A single arginine stands out in the site we are looking at, a long, positively charged side chain among histidines, small polar residues and a run of leucines and isoleucines. It belongs to our target, a YCII-related domain-containing protein from Polyporaceae.

Here is the target: MSQADWTPPTYKHNYFLVYIPDVPNAQRSKHHDAHIKHSLPLIQNGTIKLGGALLPQTSKTTDPDVLKNVIGSWIILRAESIEKAWETIKQDPFYTSGEVWDTEKITVTPAYTGMPEVKFD

And here is our starting minibinder, 63 residues long: SRRERLLIEKAQLEAKLADLQAKAKEAEDNGDTGSEAYFMLLVQIVLTENRIKKVEEELRKLQ

Predicted structure:
């Protein structure tokens, strides 16, 4: 009789789900270059493991124009602790400008993926 | 063979990278660099470059 001894995998790093709605009339274009310069190295080295844009309730990700109406950001962030995760988020020009991310509505939650190898389409 | 599969993957990734770079240049030429779509394009470029480096490392181990 085989034994059902599977357990969930243990990952090497801590990851956090970061939910980041924008302020009304967010000035994304104004801070865009600074945000890119901040974010690309973090994406390249795996600190930002996964991420994208939050969209209105009526959006369909099958529409070719879906990114015209962004209302926030979401990321899976690698950090040693929740405190370090917050330190990383607070360094982003979208945070520091006060004109993009709604800093009072950000949530940071430790997150465990059940689908570490999923590939969209 | 594993080496042959990696060479095929590398060629596919290089073709993908060239297409992404052309689209990024088109956006830059049109002044369309302030959009989320442009940011996503740059992200895809760096991730594709990362994958090419990984495939090249694997090929080197087979020599």
């Amino acid at each position: 009789m085989s034994q059902a001894d599977w357990t969930p995998p243990t990952y090497k790093h801590n990851y956090f789900l970061v939910y980041i709605p924008d302020v009304p009339n967010a000035q994304r274009s104004k801070h865009h270059d600074a945000h890119i310069k901040h974010s690309l190295p973090l994406i390249q080295n795996g600190t930002i493991k996964l991420g994208g844009a939050l969209l209105p309730q009526t959006s369909k990700t099958t529409d070719p124009d879906v990114l015209k109406n962004v209302i926030g950001s979401w990321i899976i962030l690698r950090a040693e602790s929740i405190e370090k995760a917050w330190e990383t988020i607070k360094q982003d020009p979208f945070y520091t400008s006060g004109e993009v991310w709604d800093t009072e509505k950000i949530t940071v939650t430790p997150a465990y993926t059940g689908m570490p190898e999923v590939k969209f389409d | 063979s594993r080496r042959e599969r990696l060479l095929i993957e590398k060629a596919q990734l290089e073709a993908k990278l060239a297409d992404l770079q052309a689209k990024a240049k088109e956006a830059e030429d049109n002044g369309d660099t302030g959009s989320e779509a442009y940011f996503m394009l740059l992200v895809q470029i760096v991730l594709t470059e990362n994958r090419i480096k990984k495939v090249e490392e694997e090929l080197r181990k087979l020599q």

Every structure and every effect we discuss comes from computation, and none from experiment.

The binder meets the target with its second helix and the loop just before it. We edit only the binder, comparing each variant with the current lead, which at first is the starting design.

## Trial 1

With Glu36Gln+Tyr38Trp+Phe39Gln, the predicted interaction with the target suffers badly. Originally, Glu36 forms a salt bridge with the target's Arg28, Tyr38 rests on its Ile36, and Phe39 lies against its His35, Ile36, Ser39, Leu40 and Ile43. The variant has no reliable modelled position on the target. Putting a polar amide on that largely greasy patch is a plausible cause, but the three edits come together.

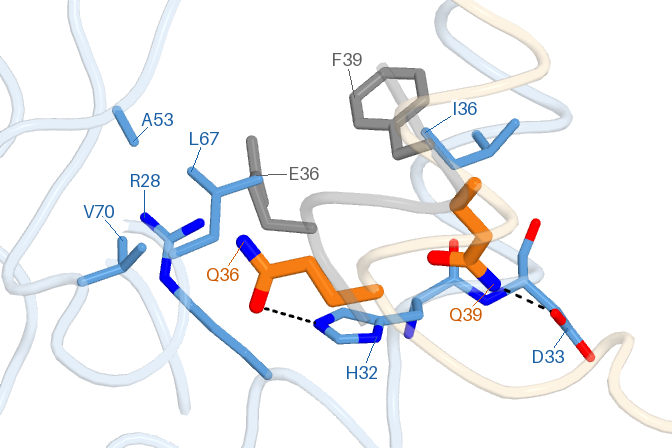
Phe39Gln and Glu36Gln near the target's Arg28, Ile36 and Leu67, with old side chains in gray, new ones in orange and target residues in blue. Dashes in these pictures mark polar contacts in a single prediction; the discussion ignores those that don't recur across predictions.

## Trial 2

The sequence containing Val43Met is predicted to bind about as tightly as the current lead. Valine and methionine both touch the target's Ile43, so the longer chain finds no new partner. We keep valine.

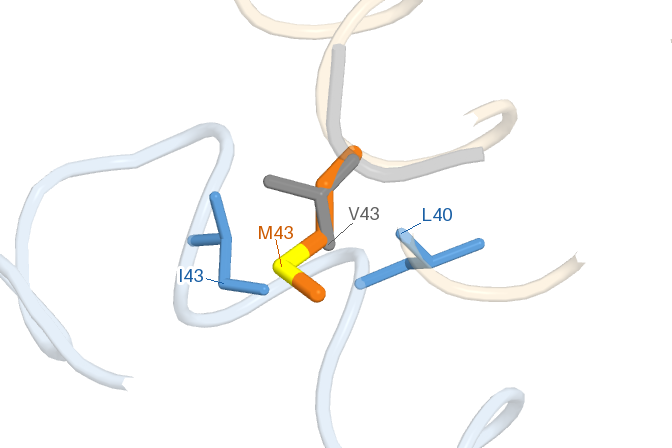
Val43Met beside the target's Leu40 and Ile43.

## Trial 3

After Gly34His, predicted affinity holds. The loop glycine only grazes the target's Ser29 and His32, whereas histidine makes a hydrogen bond to its Asp33. That bond may merely replace one with water, and we leave the edit behind.

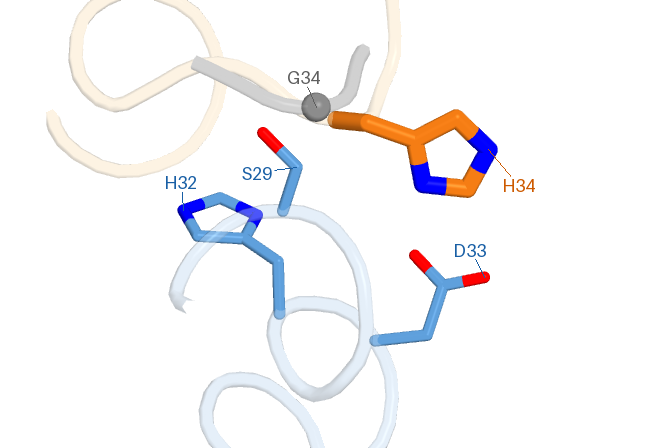
Gly34His with the target's Ser29, His32 and Asp33.

## Trial 4

In modelled binding, the Gly34Gln+Ser35Leu variant is essentially unchanged. Both loop positions still just brush the target around its His32, although the binder's Met40 picks up the target's Leu67. The current lead stays.

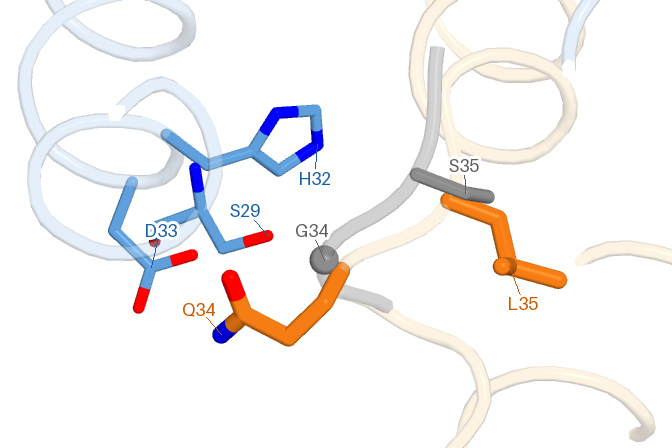
Gly34Gln+Ser35Leu with the target's Ser29, His32 and Asp33.

## Trial 5

Val43Ala is predicted to make the binder superior to the current lead. Alanine still reaches the target's Ile43, and the binder's Met40 now meets the target's Leu67. Perhaps a small side chain lets the helix settle, but methionine here cost nothing, and that Leu67 contact just appeared without benefit, so the explanation is uncertain. We carry Ala43 forward.

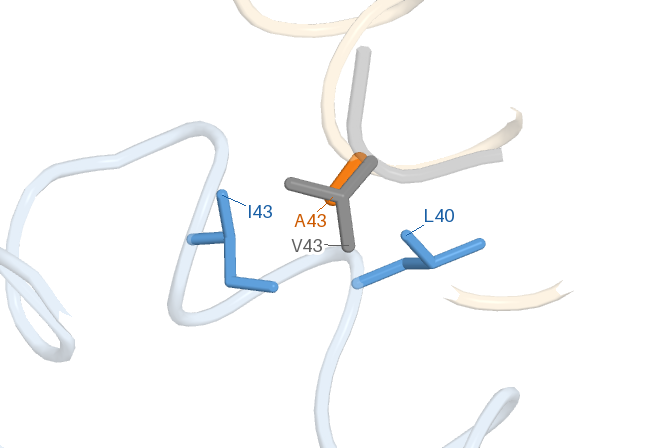
Val43Ala beside the target's Leu40 and Ile43.

## Trial 6

If we apply Phe39Gln+Met40Val, the binder is expected to bind far less strongly. Before, Phe39 covers the target's hydrophobic patch and Met40 reaches its Leu67; afterwards, no trustworthy complex emerges. Phe39Gln has now featured in two collapses, which casts suspicion on it without clearing the shorter valine.

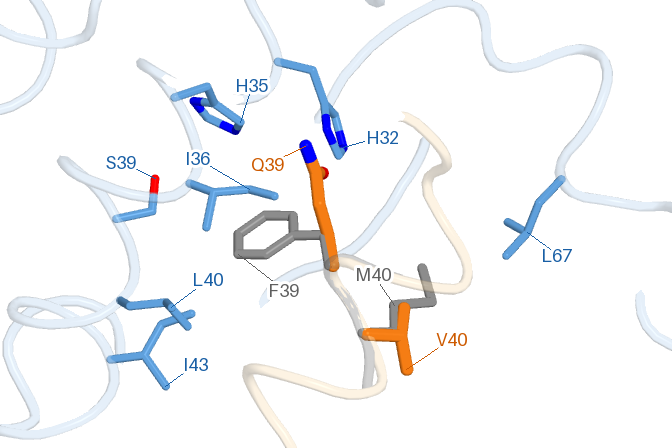
Phe39Gln+Met40Val, laid onto the earlier design's pose, with the target's Ile36, Leu40, Ile43 and Leu67.

## Trial 7

The computed interaction between the target and the Glu36Arg+Ala37Met variant suffers severely. Glu36 pairs with the target's Arg28 in the current lead, and Ala37 skims its Leu67. The variant cannot be placed with confidence. An arginine facing an arginine could repel, and methionine could crowd a spot that held only a methyl group.

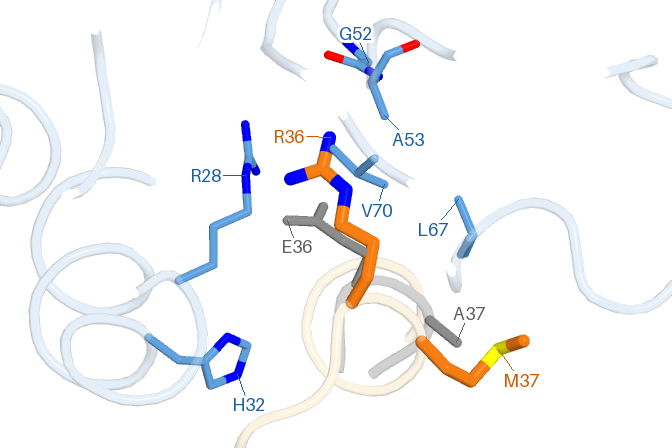
Glu36Arg+Ala37Met near the target's Arg28, Ala53 and Leu67.

## Trial 8

The sequence containing Asp19Glu binds with much the same predicted tightness. This position, on the binder's first helix, has no lasting contact with the target in either form. Elsewhere, the binder's Tyr38 leaves the target's Ile36 at no evident cost. We keep aspartate.

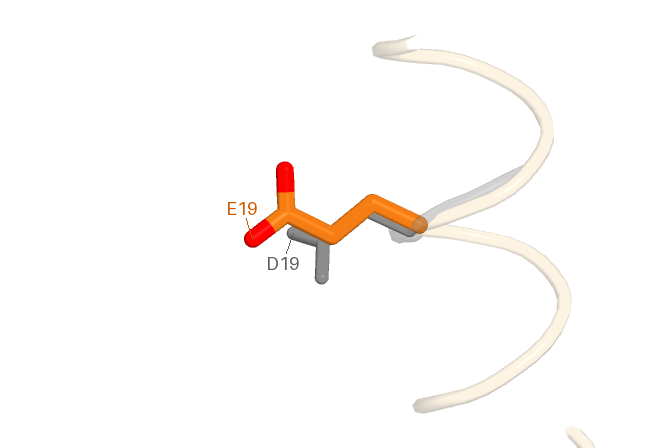
Asp19Glu, with no target residue close enough to be drawn.

## Trial 9

With Glu36Leu, computed affinity holds. Leucine keeps the contact with the target's Leu67 but gives up the salt bridge to its Arg28, and the binder's Tyr38 and Met40 lose contacts too. So that conspicuous salt bridge appears dispensable, at least when a hydrophobic side chain takes over. Glu36 stays in the current lead.

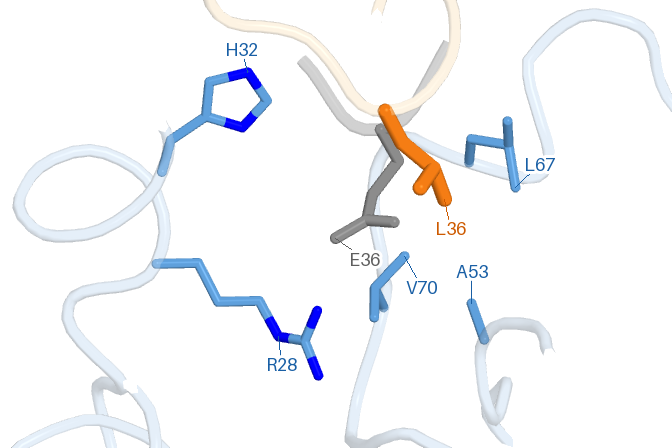
Glu36Leu with the target's Arg28, Leu67 and Val70.

## Trial 10

As far as predicted binding goes, the Asn50His variant is impaired. Asparagine makes a hydrogen bond to the backbone of the target's Gln44, while histidine finds no stable partner. The binder's Val46 and Tyr38 also lose their contacts, though Glu36 gains the target's Ala53. The ring probably cannot reproduce the amide's geometry.

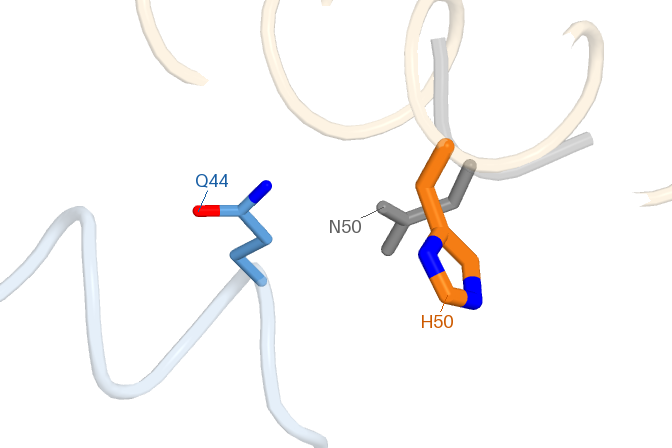
Asn50His beside the target's Gln44.

## Trial 11

Gly34Lys+Met40Tyr lifts the binder above the current lead in predicted binding. Where glycine hardly touched, lysine forms a salt bridge with the target's Asp33. Tyrosine keeps methionine's contact with the target's Leu67, lies against its Gly52, and makes a hydrogen bond to the backbone of its Ala53. A ring with a polar tip plausibly suits this mix of greasy side chain and accessible strand backbone. We cannot divide the credit, and both edits go forward.

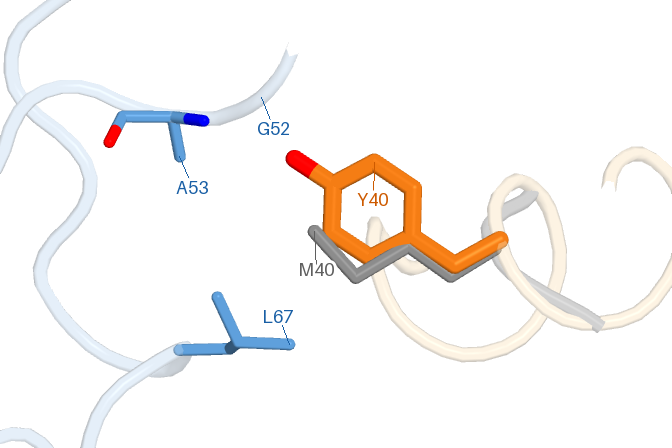
Met40Tyr with the target's Gly52, Ala53 and Leu67.

## Trial 12

If we introduce Asp19Glu+Ser35Thr+Leu41Thr, the binder is expected to bind more strongly. Positions 19 and 41 have no persistent target contact before or after. Ser35 by now has a backbone hydrogen bond to the target's His32, which threonine retains, while the binder's Tyr40 slips off the target's Gly52. These contacts do not explain the gain, and Asp19Glu alone was neutral earlier. All three edits join the current lead.

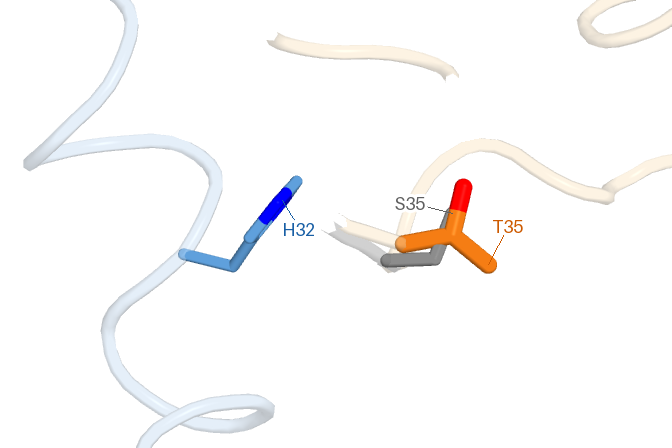
Ser35Thr beside the target's His32.

## Trial 13

With Thr35Gln+Leu42Phe+Val46Met, the modelled interaction suffers heavily. Yet Gln35 keeps the backbone bond to the target's His32, Phe42 still touches its Leu40, and Met46 adds that same leucine to valine's contact with the target's Gln44. Two larger side chains converging on one leucine may crowd the interface, though the contacts alone show no culprit.

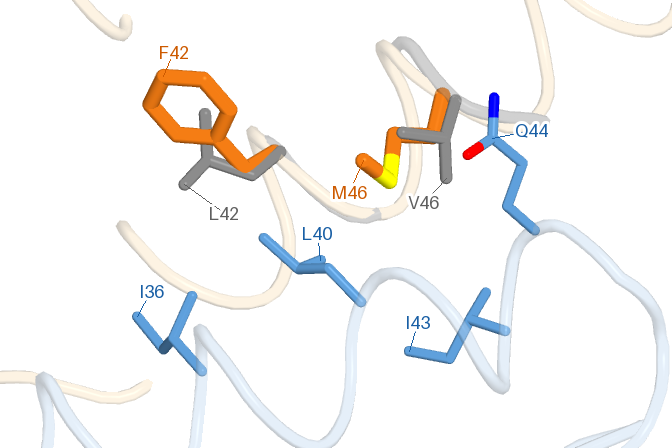
Val46Met and Leu42Phe with the target's Ile36, Leu40, Ile43 and Gln44.

## Trial 14

The sequence containing Leu42Ile is predicted to bind more loosely. Both isomers touch the target's Leu40, but the binder's Val46, a helical turn away, loses the target's Gln44. Isoleucine branches closer to the backbone, so shape seems to matter here beyond simple greasiness. We keep leucine.

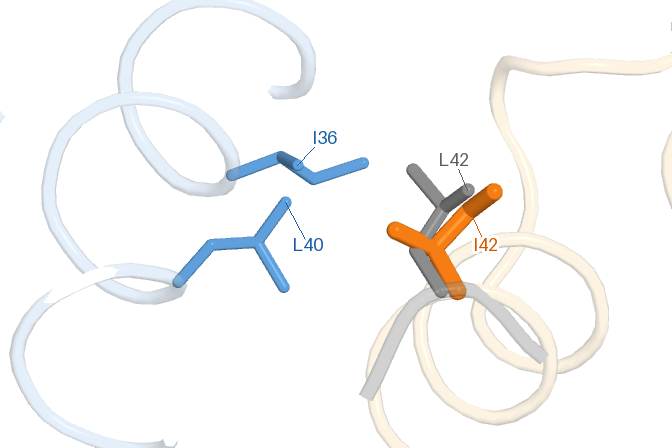
Leu42Ile with the target's Ile36 and Leu40.

## Trial 15

Following Thr35Asn+Tyr38Met, expected affinity stays about level. Asn35 loses the backbone bond to the target's His32, and Met38 only grazes that histidine, whereas tyrosine rested on the target's Ile36. Meanwhile, the binder's Lys34 settles against the target's Ser29, His32 and Asp33, which may compensate. Neither edit is kept.

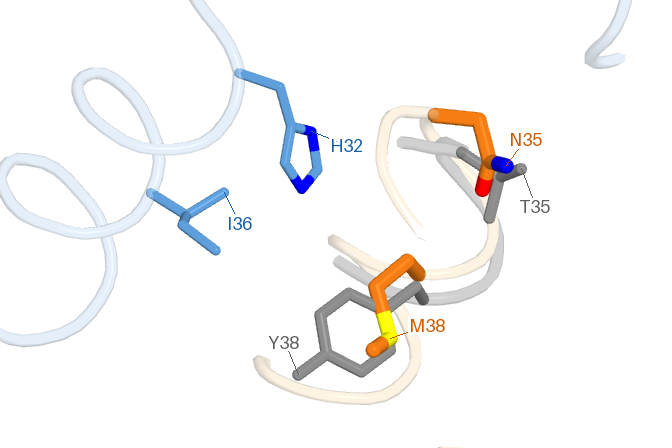
Thr35Asn+Tyr38Met with the target's His32 and Ile36.

## Trial 16

Asn50His, now tried on the newer lead, leaves predicted binding impaired. The hydrogen bond to the backbone of the target's Gln44 gives way to a glancing touch. Seeing the same loss in two backgrounds strengthens the case for asparagine.

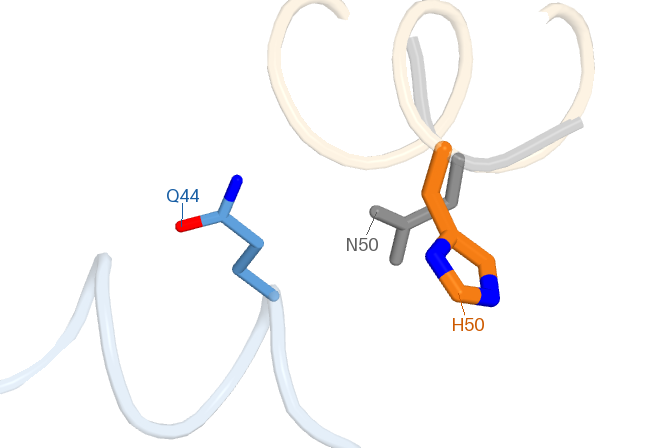
Asn50His next to the target's Gln44.

## Trial 17

Phe39Lys+Tyr40Leu+Ala43Leu makes the binder far inferior to the current lead in the predictions. Phe39 covered the target's hydrophobic patch, Tyr40 bonded to its Ala53 backbone, and Ala43 touched its Ile43; the variant has no dependable binding arrangement. Burying a lysine's charge would be costly, but leucine also removes tyrosine's hydroxyl and adds bulk at position 43, so the blame may be shared.

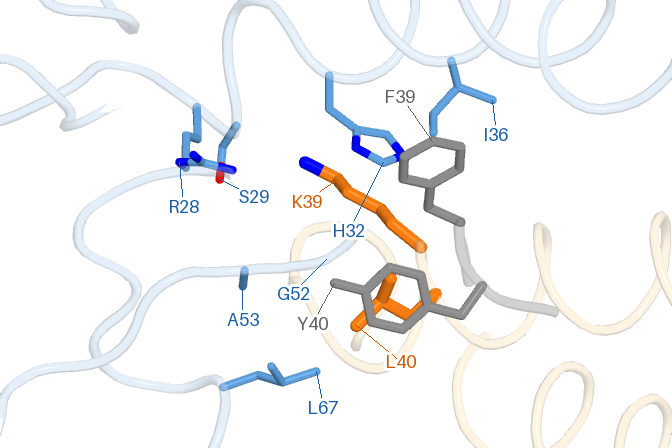
Phe39Lys and Tyr40Leu near the target's Ile36, Gly52, Ala53 and Leu67.

## What this target wants

The best design overall comes from trial 12 and carries Asp19Glu+Gly34Lys+Ser35Thr+Met40Tyr+Leu41Thr+Val43Ala. It is predicted to bind far better than the starting design, with a confidently modelled interface.

Here is its sequence: SRRERLLIEKAQLEAKLAELQAKAKEAEDNGDTKTEAYFYTLAQIVLTENRIKKVEEELRKLQ

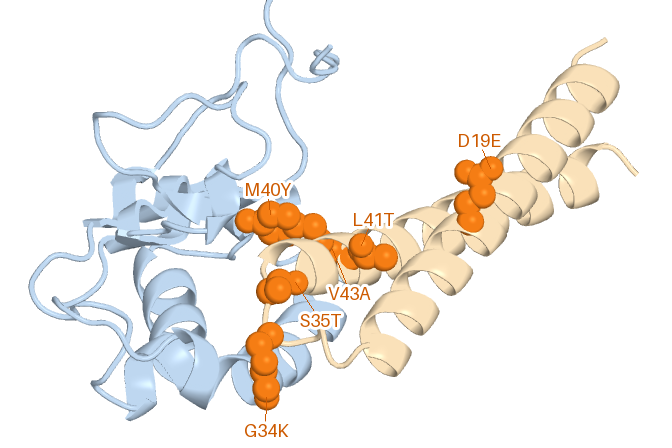
The whole final complex, with the target in pale blue, the binder in pale orange and the side chains that differ from the start as orange spheres.

So what do the predictions favor? At the center, they favor a hydrophobic face against the target's Ile36, Leu40 and Ile43, built from the binder's Phe39, Leu42, a small Ala43 and Leu47. Around it, they favor the binder's Asn50 bonding to the target's Gln44 backbone and, as a pair, Tyr40 reaching the target's Ala53 backbone and Lys34 meeting its Asp33. The binder's Thr33 and Thr35 add backbone bonds to the target's His32. Binder position 36 accepts glutamate or leucine, and position 38 appears flexible in its requirements.

The predictions disfavor isoleucine at binder position 42 and histidine at 50. From combined edits only, they also warn against a polar or charged residue at 39, arginine at 36 with methionine at 37, and enlarging 42 and 46 together. Throughout, they favor a good fit over extra contacts alone.